# Fitting a helical minibinder to the surface of HU

The site considered here, on the DNA-binding protein HU from Bacillota, poses a problem of mixed chemistry. Aliphatic side chains and threonines lie along a helix among charged residues, so a binder has to cover nonpolar surface while leaving polar groups either a partner or access to water.

The target sequence is: MNKKELVEIVSVKHDLTKKEADILVDTVFDTMIETMMNGEKVLISGFGTFKVNERKARKGVSPKTKEAILIPESRTITFKPSNKLKDAMN

The starting binder, 70 residues long, is: SEEMFRAKMRVMEAVLIALFEPEELSLRDYEEAIREAREIGRRDPGFREKARVHVKVLSRRLEAKRRAEQ

Predicted complex (target, then binder):
């Protein structure tokens, strides 16, 4: 399922025009993205939690060359499904 | 502003709950979210149409919940 298909489903299910549903879907994802770019988690009740994990730059050792290397800072996003979502999978 | 960002977050969360788990919000929760969404639309012209769509979704769920509790 892509974004266009999601917009169509939301439009029909909630009796919104395609334009209104597009605005709704865009706003949801844009707000989630902005929140995570600020380092903050996004909790969606009944669905799950998106969490931003940060790792500071650190020194390491290359497993290939055995030499000291700089491992740069990085950010990752993890998703933890809610219990309701996990239960629905069964 | 930070306050405005937080308000948008709260309203978005309420809208998502209204769409997927509408029974999780009380009548008061719906009323508060609607009031907050309207305030955002007044303060931020660039968010006015988004606020209108949010209010539409929340108001429909509020009406449905009021009828179910009568």
């Amino acid at each position: 399922m892509n974004k266009k298909e999601l917009v169509e489903i939301v439009s029909v299910k909630h009796d919104l025009t395609k334009k209104e549903a597009d605005i709704l879907v865009d706003t949801v994802f844009d707000t989630m993205i902005e929140t995570m770019m600020n380092g903050e988690k996004v909790l969606i009740s009944g669905f799950g939690t998106f969490k931003v994990n940060e790792r500071k730059a650190r020194k390491g050792v290359s497993p290939k060359t055995k030499e000291a290397i700089l491992i740069p800072e990085s950010r990752t996003i993890t998703f933890k499904p809610s219990n309701k979502l996990k239960d629905a999978m069964n | 502003s930070e306050e405005m960002f937080r308000a948008k977050m709260r309203v978005m969360e309420a809208v998502l709950i209204a769409l997927f788990e509408p029974e999780e919000l009380s009548l008061r929760d719906y009323e508060e979210a609607i009031r907050e969404a309207r305030e955002i639309g007044r303060r931020d012209p660039g968010f006015r149409e988004k606020a209108r769509v949010h209010v539409k979704v929340l108001s429909r769920r509020l009406e449905a919940k009021r009828r179910a509790e009568q």

All structures and binding effects described here are computed predictions, with no measurement behind them. Each design is made from the best one so far, the incumbent, and compared with it.

At the start, binder helix 1 lies against HU's Val28, Thr31, Glu34 and Thr35. Binder helix 3 runs past HU's Glu20, Ile23, Leu24 and Thr27 toward the turn formed by its His14, Asp15 and Leu16.

## Along helix 1

The first design changes binder phenylalanine 5 to arginine and arginine 28 to glutamate, and it ranks about level with the start. Phe5 rests against target Glu34 and Thr35. Arg5 keeps the Glu34 contact, reaches target Asn38 and forms a salt bridge with target Glu40, while position 28, on helix 2, makes no lasting contact in either form. An exposed ion pair may simply be worth no more than the ring packing it replaces. Neither mutation is kept.

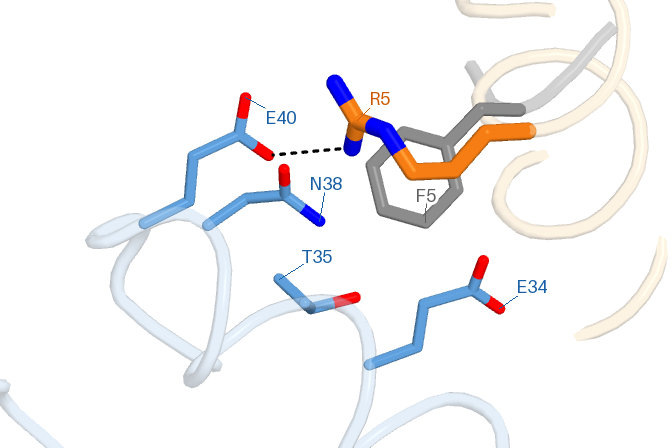
Phenylalanine 5 to arginine, with the old side chain gray, the new one orange, and target Glu34, Thr35, Asn38 and Glu40 blue. In every panel, a dashed line is a polar contact in that particular model; some don't hold up in repeat predictions, and the text doesn't count them.

Changing binder glutamate 13 to lysine and leucine 16 to valine gives a design predicted to bind far better. The leucine lay against target Val28 and Ile44; the shorter valine sits on target Val28 and Thr31, and the binder shifts its pose. Position 13 stays peripheral, grazing target Thr31 and Thr35 instead of Leu43. Binder Val15 now meets target Thr27 and binder Leu19 meets target Leu24, although the salt bridge from binder Arg6 to target Glu40 is among the contacts lost. Plausibly the smaller side chain lets helix 1 seat better, but the charge reversal may also contribute. This design becomes the incumbent.

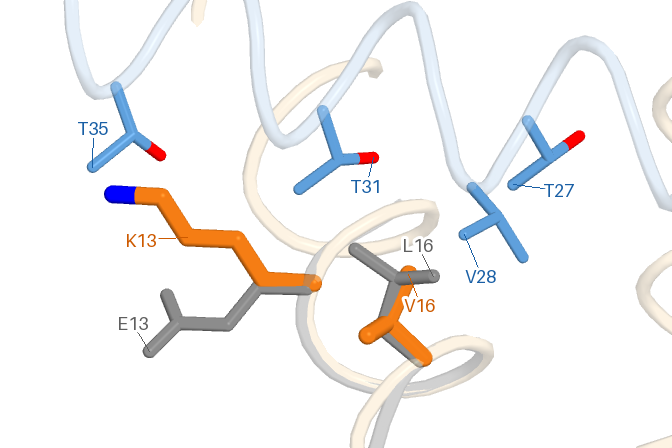
Leucine 16 to valine and glutamate 13 to lysine, with the old binder laid onto the new pose, near target Thr27, Val28, Thr31 and Thr35.

At the same binder positions, lysine 13 to threonine with valine 16 to alanine ranks worse. Thr13 still brushes target Thr31, but Ala16 loses its hold on target Val28 and Thr31. A lone methyl group is probably too short to fill that space, and Lys13 and Val16 stay.

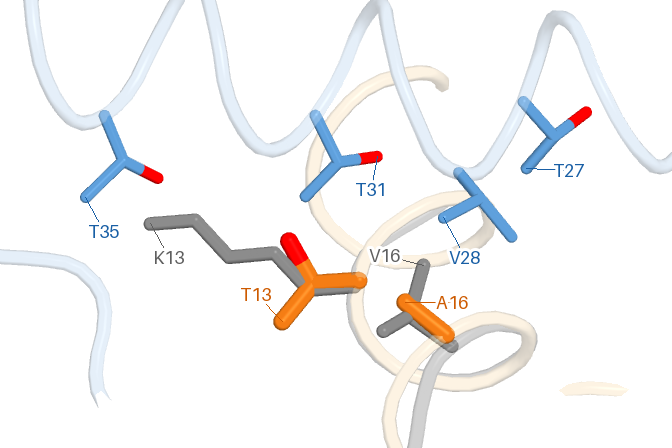
Valine 16 to alanine and lysine 13 to threonine, beside target Thr27, Val28, Thr31 and Thr35.

## Helix 3 opposite target Glu20

Mutating binder arginine 52 to glutamate and lysine 56 to glycine is disfavored by the calculation. Both original residues form salt bridges with target Glu20, and Lys56 also lies against target Leu16. Neither replacement keeps a stable contact, and binder Arg60 loses its hydrogen bonds to the backbone of target His14 and Asp15. Lost charge pairing is a likely cause, perhaps compounded by glycine's low helix propensity.

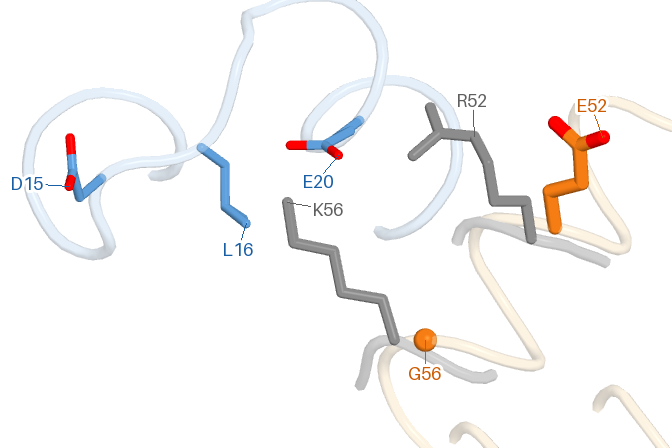
Lysine 56 to glycine and arginine 52 to glutamate, opposite target Asp15, Leu16 and Glu20.

With binder lysine 13 to asparagine and lysine 56 to alanine, the modelled interaction gets much weaker. Asn13 only skims target Thr31. Ala56 reaches neither Leu16 nor Glu20 on HU, and binder Arg60 again loses its backbone hydrogen bonds. This points toward position 56, though the contacts do not explain why the penalty exceeds that of the preceding design.

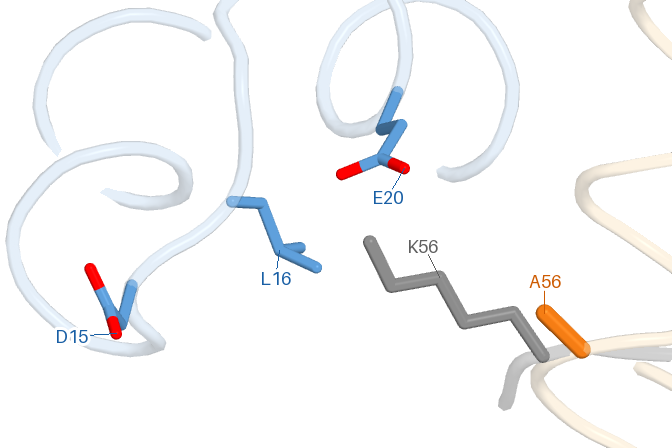
Lysine 56 to alanine, with target Asp15, Leu16 and Glu20.

## Around target Ile23, Leu24 and Thr27

The design carrying binder leucine 19 to histidine and glutamate 49 to aspartate is predicted to bind far worse. In the incumbent, Leu19 on helix 1 covers target Leu24, and Glu49 on helix 3 leans on target Ile23. The mutant cannot be placed reliably, so its contacts are unknown. A polar imidazole and a shorter acid could each cover these aliphatic residues less well.

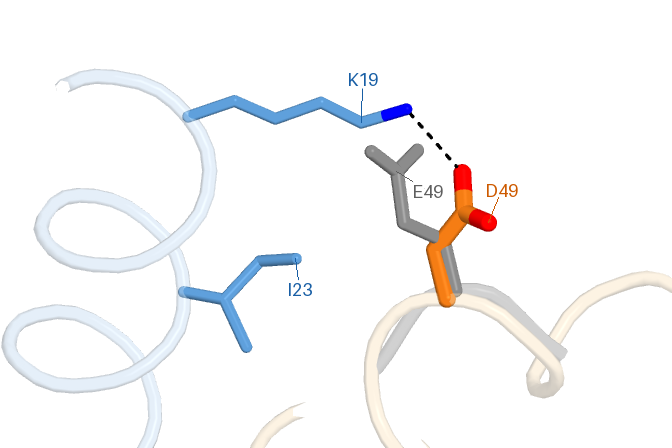
Glutamate 49 to aspartate, near target Lys19 and Ile23.

Binder methionine 12 to lysine, together with aspartate 29 to glutamate, leaves the ranking essentially unchanged. Lys12 preserves the methionine's contact with target Thr27, presumably through its methylene chain, and adds a salt bridge to target Glu34. Position 29, on helix 2, has no stable contact either way. The cost of desolvating the new ion pair may cancel its benefit, and the incumbent stands.

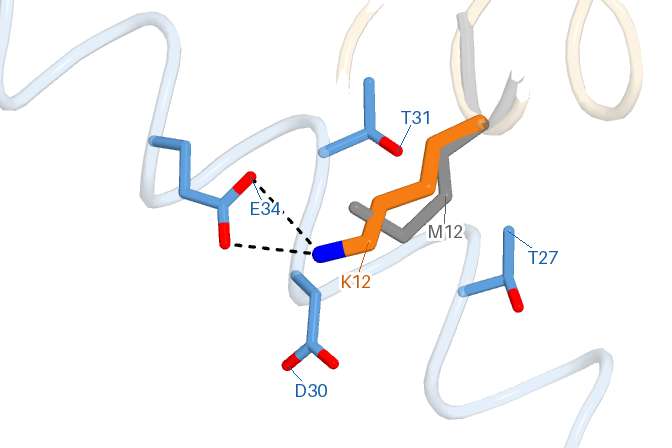
Methionine 12 to lysine, among target Thr27, Asp30, Thr31 and Glu34.

On helix 3, changing lysine 50 to glutamine and histidine 54 to serine is computed to be unfavorable. Gln50 retains the lysine's contact with target Ile23 and gains a hydrogen bond to target Thr27. Ser54, however, loses both the hydrogen bond and the packing that His54 gave that threonine, and binder Glu49 comes off target Ile23. A replacement hydrogen bond apparently does not make up for the lost coverage.

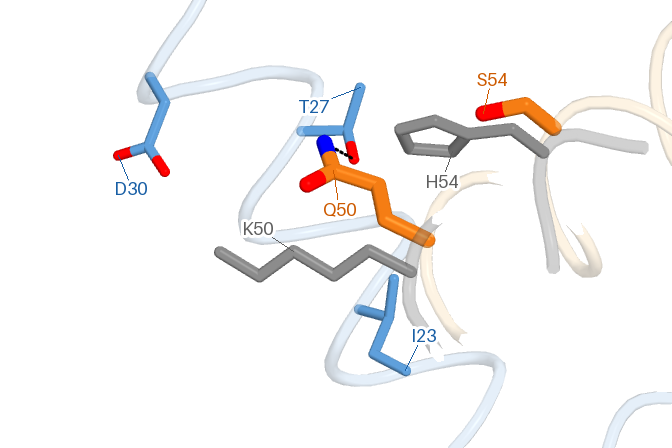
Lysine 50 to glutamine and histidine 54 to serine, facing target Ile23, Thr27 and Asp30.

## Around target Glu20 and Leu16

The calculation disfavors binder arginine 52 to valine combined with lysine 56 to arginine. Val52 no longer engages HU. Arg56 still pairs with target Glu20 but lacks the lysine's contact with target Leu16. Binder Glu49 also leaves target Ile23, and binder Arg60 loses its bond to the backbone of target Asp15. Keeping one positive charge here seems insufficient to preserve the surrounding fit.

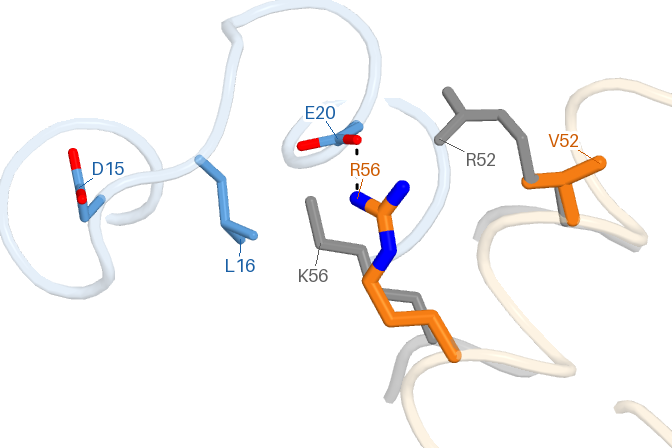
Lysine 56 to arginine and arginine 52 to valine, beside target Asp15, Leu16 and Glu20.

Changing binder glutamate 21 to histidine and arginine 52 to asparagine weakens the modelled interaction. Glu21, in a loop, only grazes target Ser45, and His21 makes no persistent contact. Asn52 gives up the salt bridge to target Glu20. That is the likelier cause, and it suggests that Arg52 contributes even with Lys56 present.

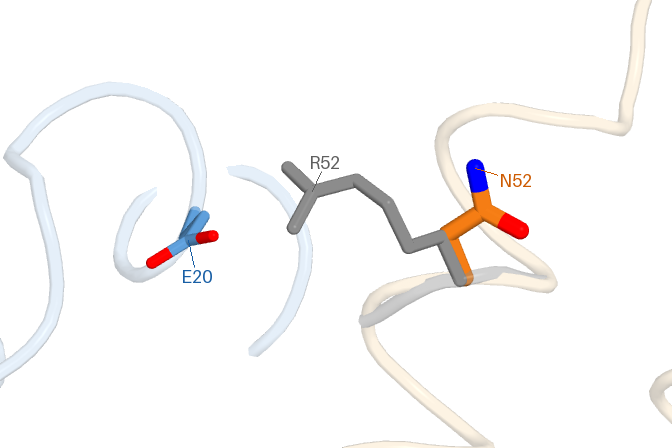
Arginine 52 to asparagine, opposite target Glu20.

Binder lysine 56 to asparagine with valine 57 to arginine ranks far worse. The mutations remove the lysine that engages target Leu16 and Glu20 and put a long, charged side chain where valine rested on target Leu24. Either could be disruptive, but no trustworthy pose emerges to show how.

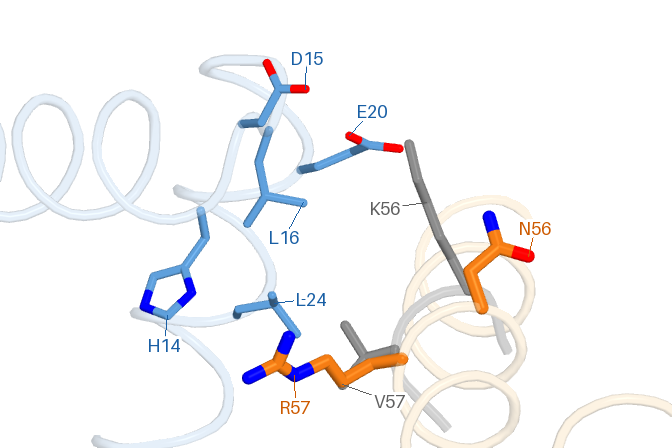
Lysine 56 to asparagine and valine 57 to arginine, with target His14, Asp15, Leu16, Glu20 and Leu24.

## The turn at target His14 and the rim near Glu34

Mutating binder lysine 13 to valine and arginine 61 to lysine is computed to be roughly neutral. Val13 brushes target Thr31, and Lys61 drops the arginine's glancing contact with target His14. Both positions look marginal, and a positive charge at 13 appears dispensable. The incumbent is retained.

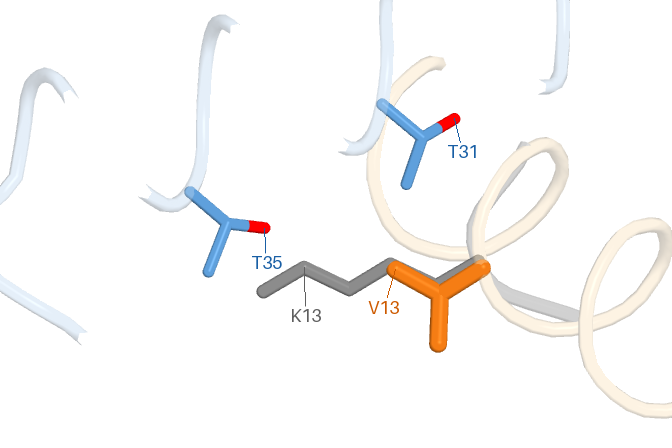
Lysine 13 to valine, near target Thr31 and Thr35.

The design with binder lysine 50 to valine and arginine 60 to phenylalanine is predicted to bind worse. Val50 still meets target Ile23, but the Phe60 side chain has no donors for the backbone of target His14 and Asp15 and finds no other partner. Packing is also redistributed: binder Val16 and Val53 pick up target Thr27 and Leu24, respectively, as binder His54 and Leu19 stop covering them. The missing hydrogen bonds are a plausible cause.

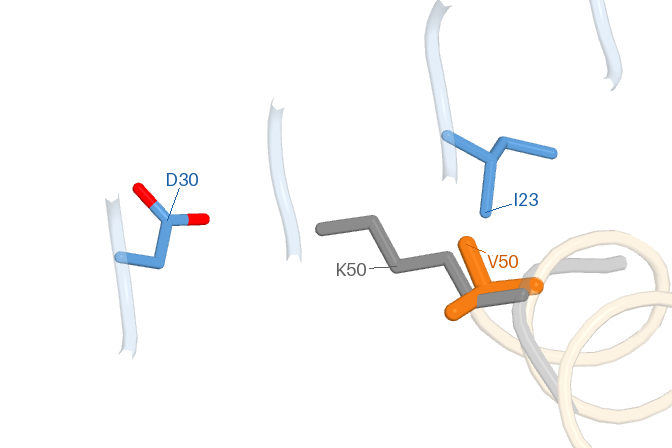
Lysine 50 to valine, beside target Ile23 and Asp30.

Binder methionine 9 to valine plus arginine 60 to alanine ranks worse. Val9 scarcely reaches target Glu34, on which the methionine rested, and Ala60 cannot bond to the target backbone. Binder Val53 replaces Leu19 against target Leu24. Both mutations shorten a contacting side chain, so they may share the cost.

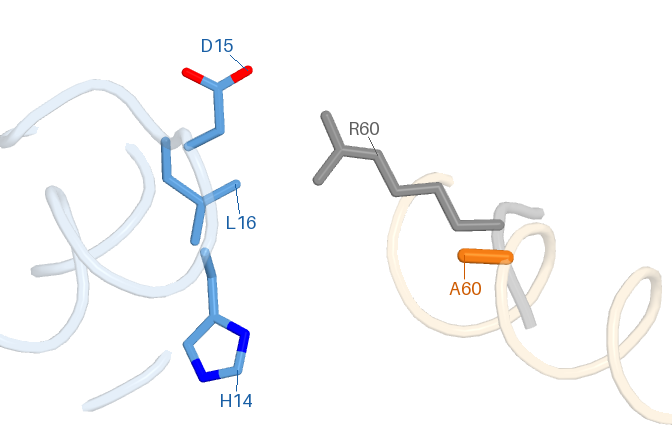
Arginine 60 to alanine, facing target His14, Asp15 and Leu16.

Changing binder lysine 56 to glutamate and arginine 60 to lysine is strongly disfavored by the calculation. Glu56 puts a carboxylate close to target Glu20, turning a salt bridge into probable repulsion. Lys60 remains positive yet loses the bonds to target His14 and Asp15, which suggests that they depend on the reach and multiple donors of arginine's guanidinium group.

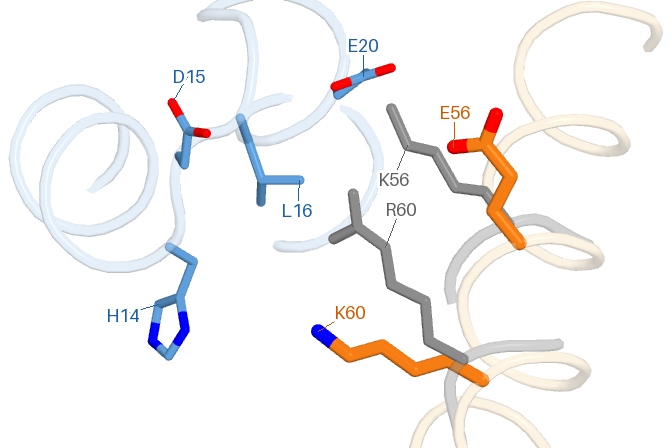
Lysine 56 to glutamate and arginine 60 to lysine, with target His14, Asp15, Leu16 and Glu20.

With binder phenylalanine 5 to tyrosine and arginine 61 to tyrosine, the modelled interaction gets stronger. Tyr5 keeps an aromatic ring against target Glu34 and adds a hydrogen bond to it. Tyr61 only grazes target His14, as the arginine did, while binder Lys56 gains packing against target Glu20. Adding a polar bond without giving up the ring is an attractive explanation, although neither tyrosine is tested alone. Both mutations are kept.

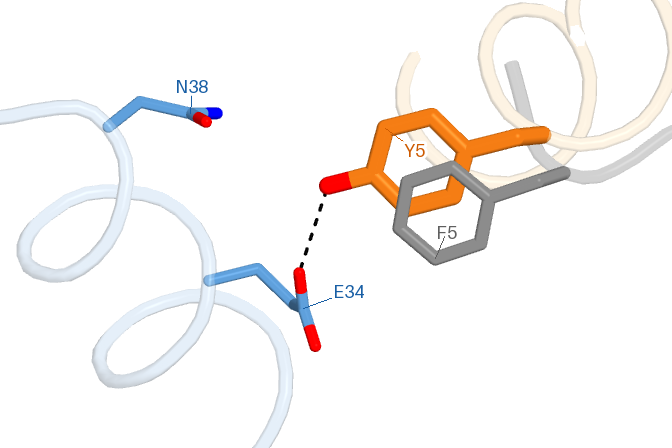
Phenylalanine 5 to tyrosine, beside target Glu34 and Asn38.

## The whole interface

This last design is the best overall and is predicted to bind far better than the start, with a confidently modelled interface. It carries phenylalanine 5 to tyrosine, glutamate 13 to lysine, leucine 16 to valine and arginine 61 to tyrosine.

Its sequence is: SEEMYRAKMRVMKAVVIALFEPEELSLRDYEEAIREAREIGRRDPGFREKARVHVKVLSRYLEAKRRAEQ

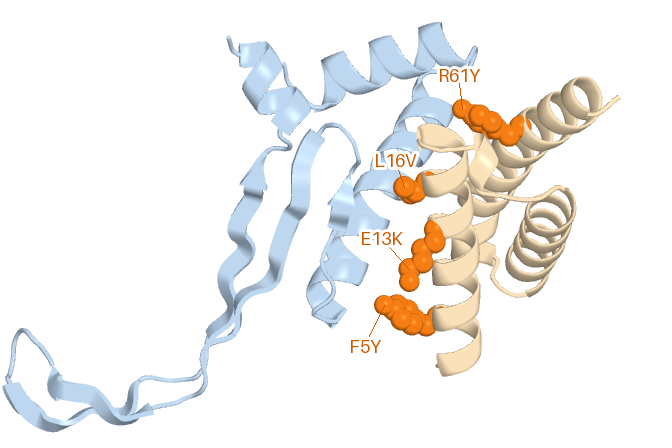
The final complex, with the target pale blue, the binder pale orange and the side chains that differ from the start as orange spheres.

Because the mutations come in pairs, preferences at single positions remain inferences. On helix 1, the predictions favor a nonpolar face, with Met12, Val15, Val16, Leu19 and Phe20 covering HU's Leu24, Thr27, Val28 and Thr31. At binder position 16, valine appears a better size than leucine or alanine. Target Glu34 is best met by a hydrogen-bonding aromatic at binder position 5 and a long side chain at 9. Binder positions 13 and 61 tolerate some variety, and 12 accepts lysine.

On helix 3, the predictions favor Arg52 and Lys56 around target Glu20, His54 on target Thr27, and Arg60 at the backbone of target His14 and Asp15. Binder Glu49, Lys50, Val53 and Val57 supply the packing over target Ile23 and Leu24. Extra salt bridges from helix 1 bring no evident gain. The changes to avoid, by these predictions, are acids or short neutral residues opposite target Glu20, polar replacements over target Leu24, a small residue at binder position 54, and the loss of the binder's arginine at 60.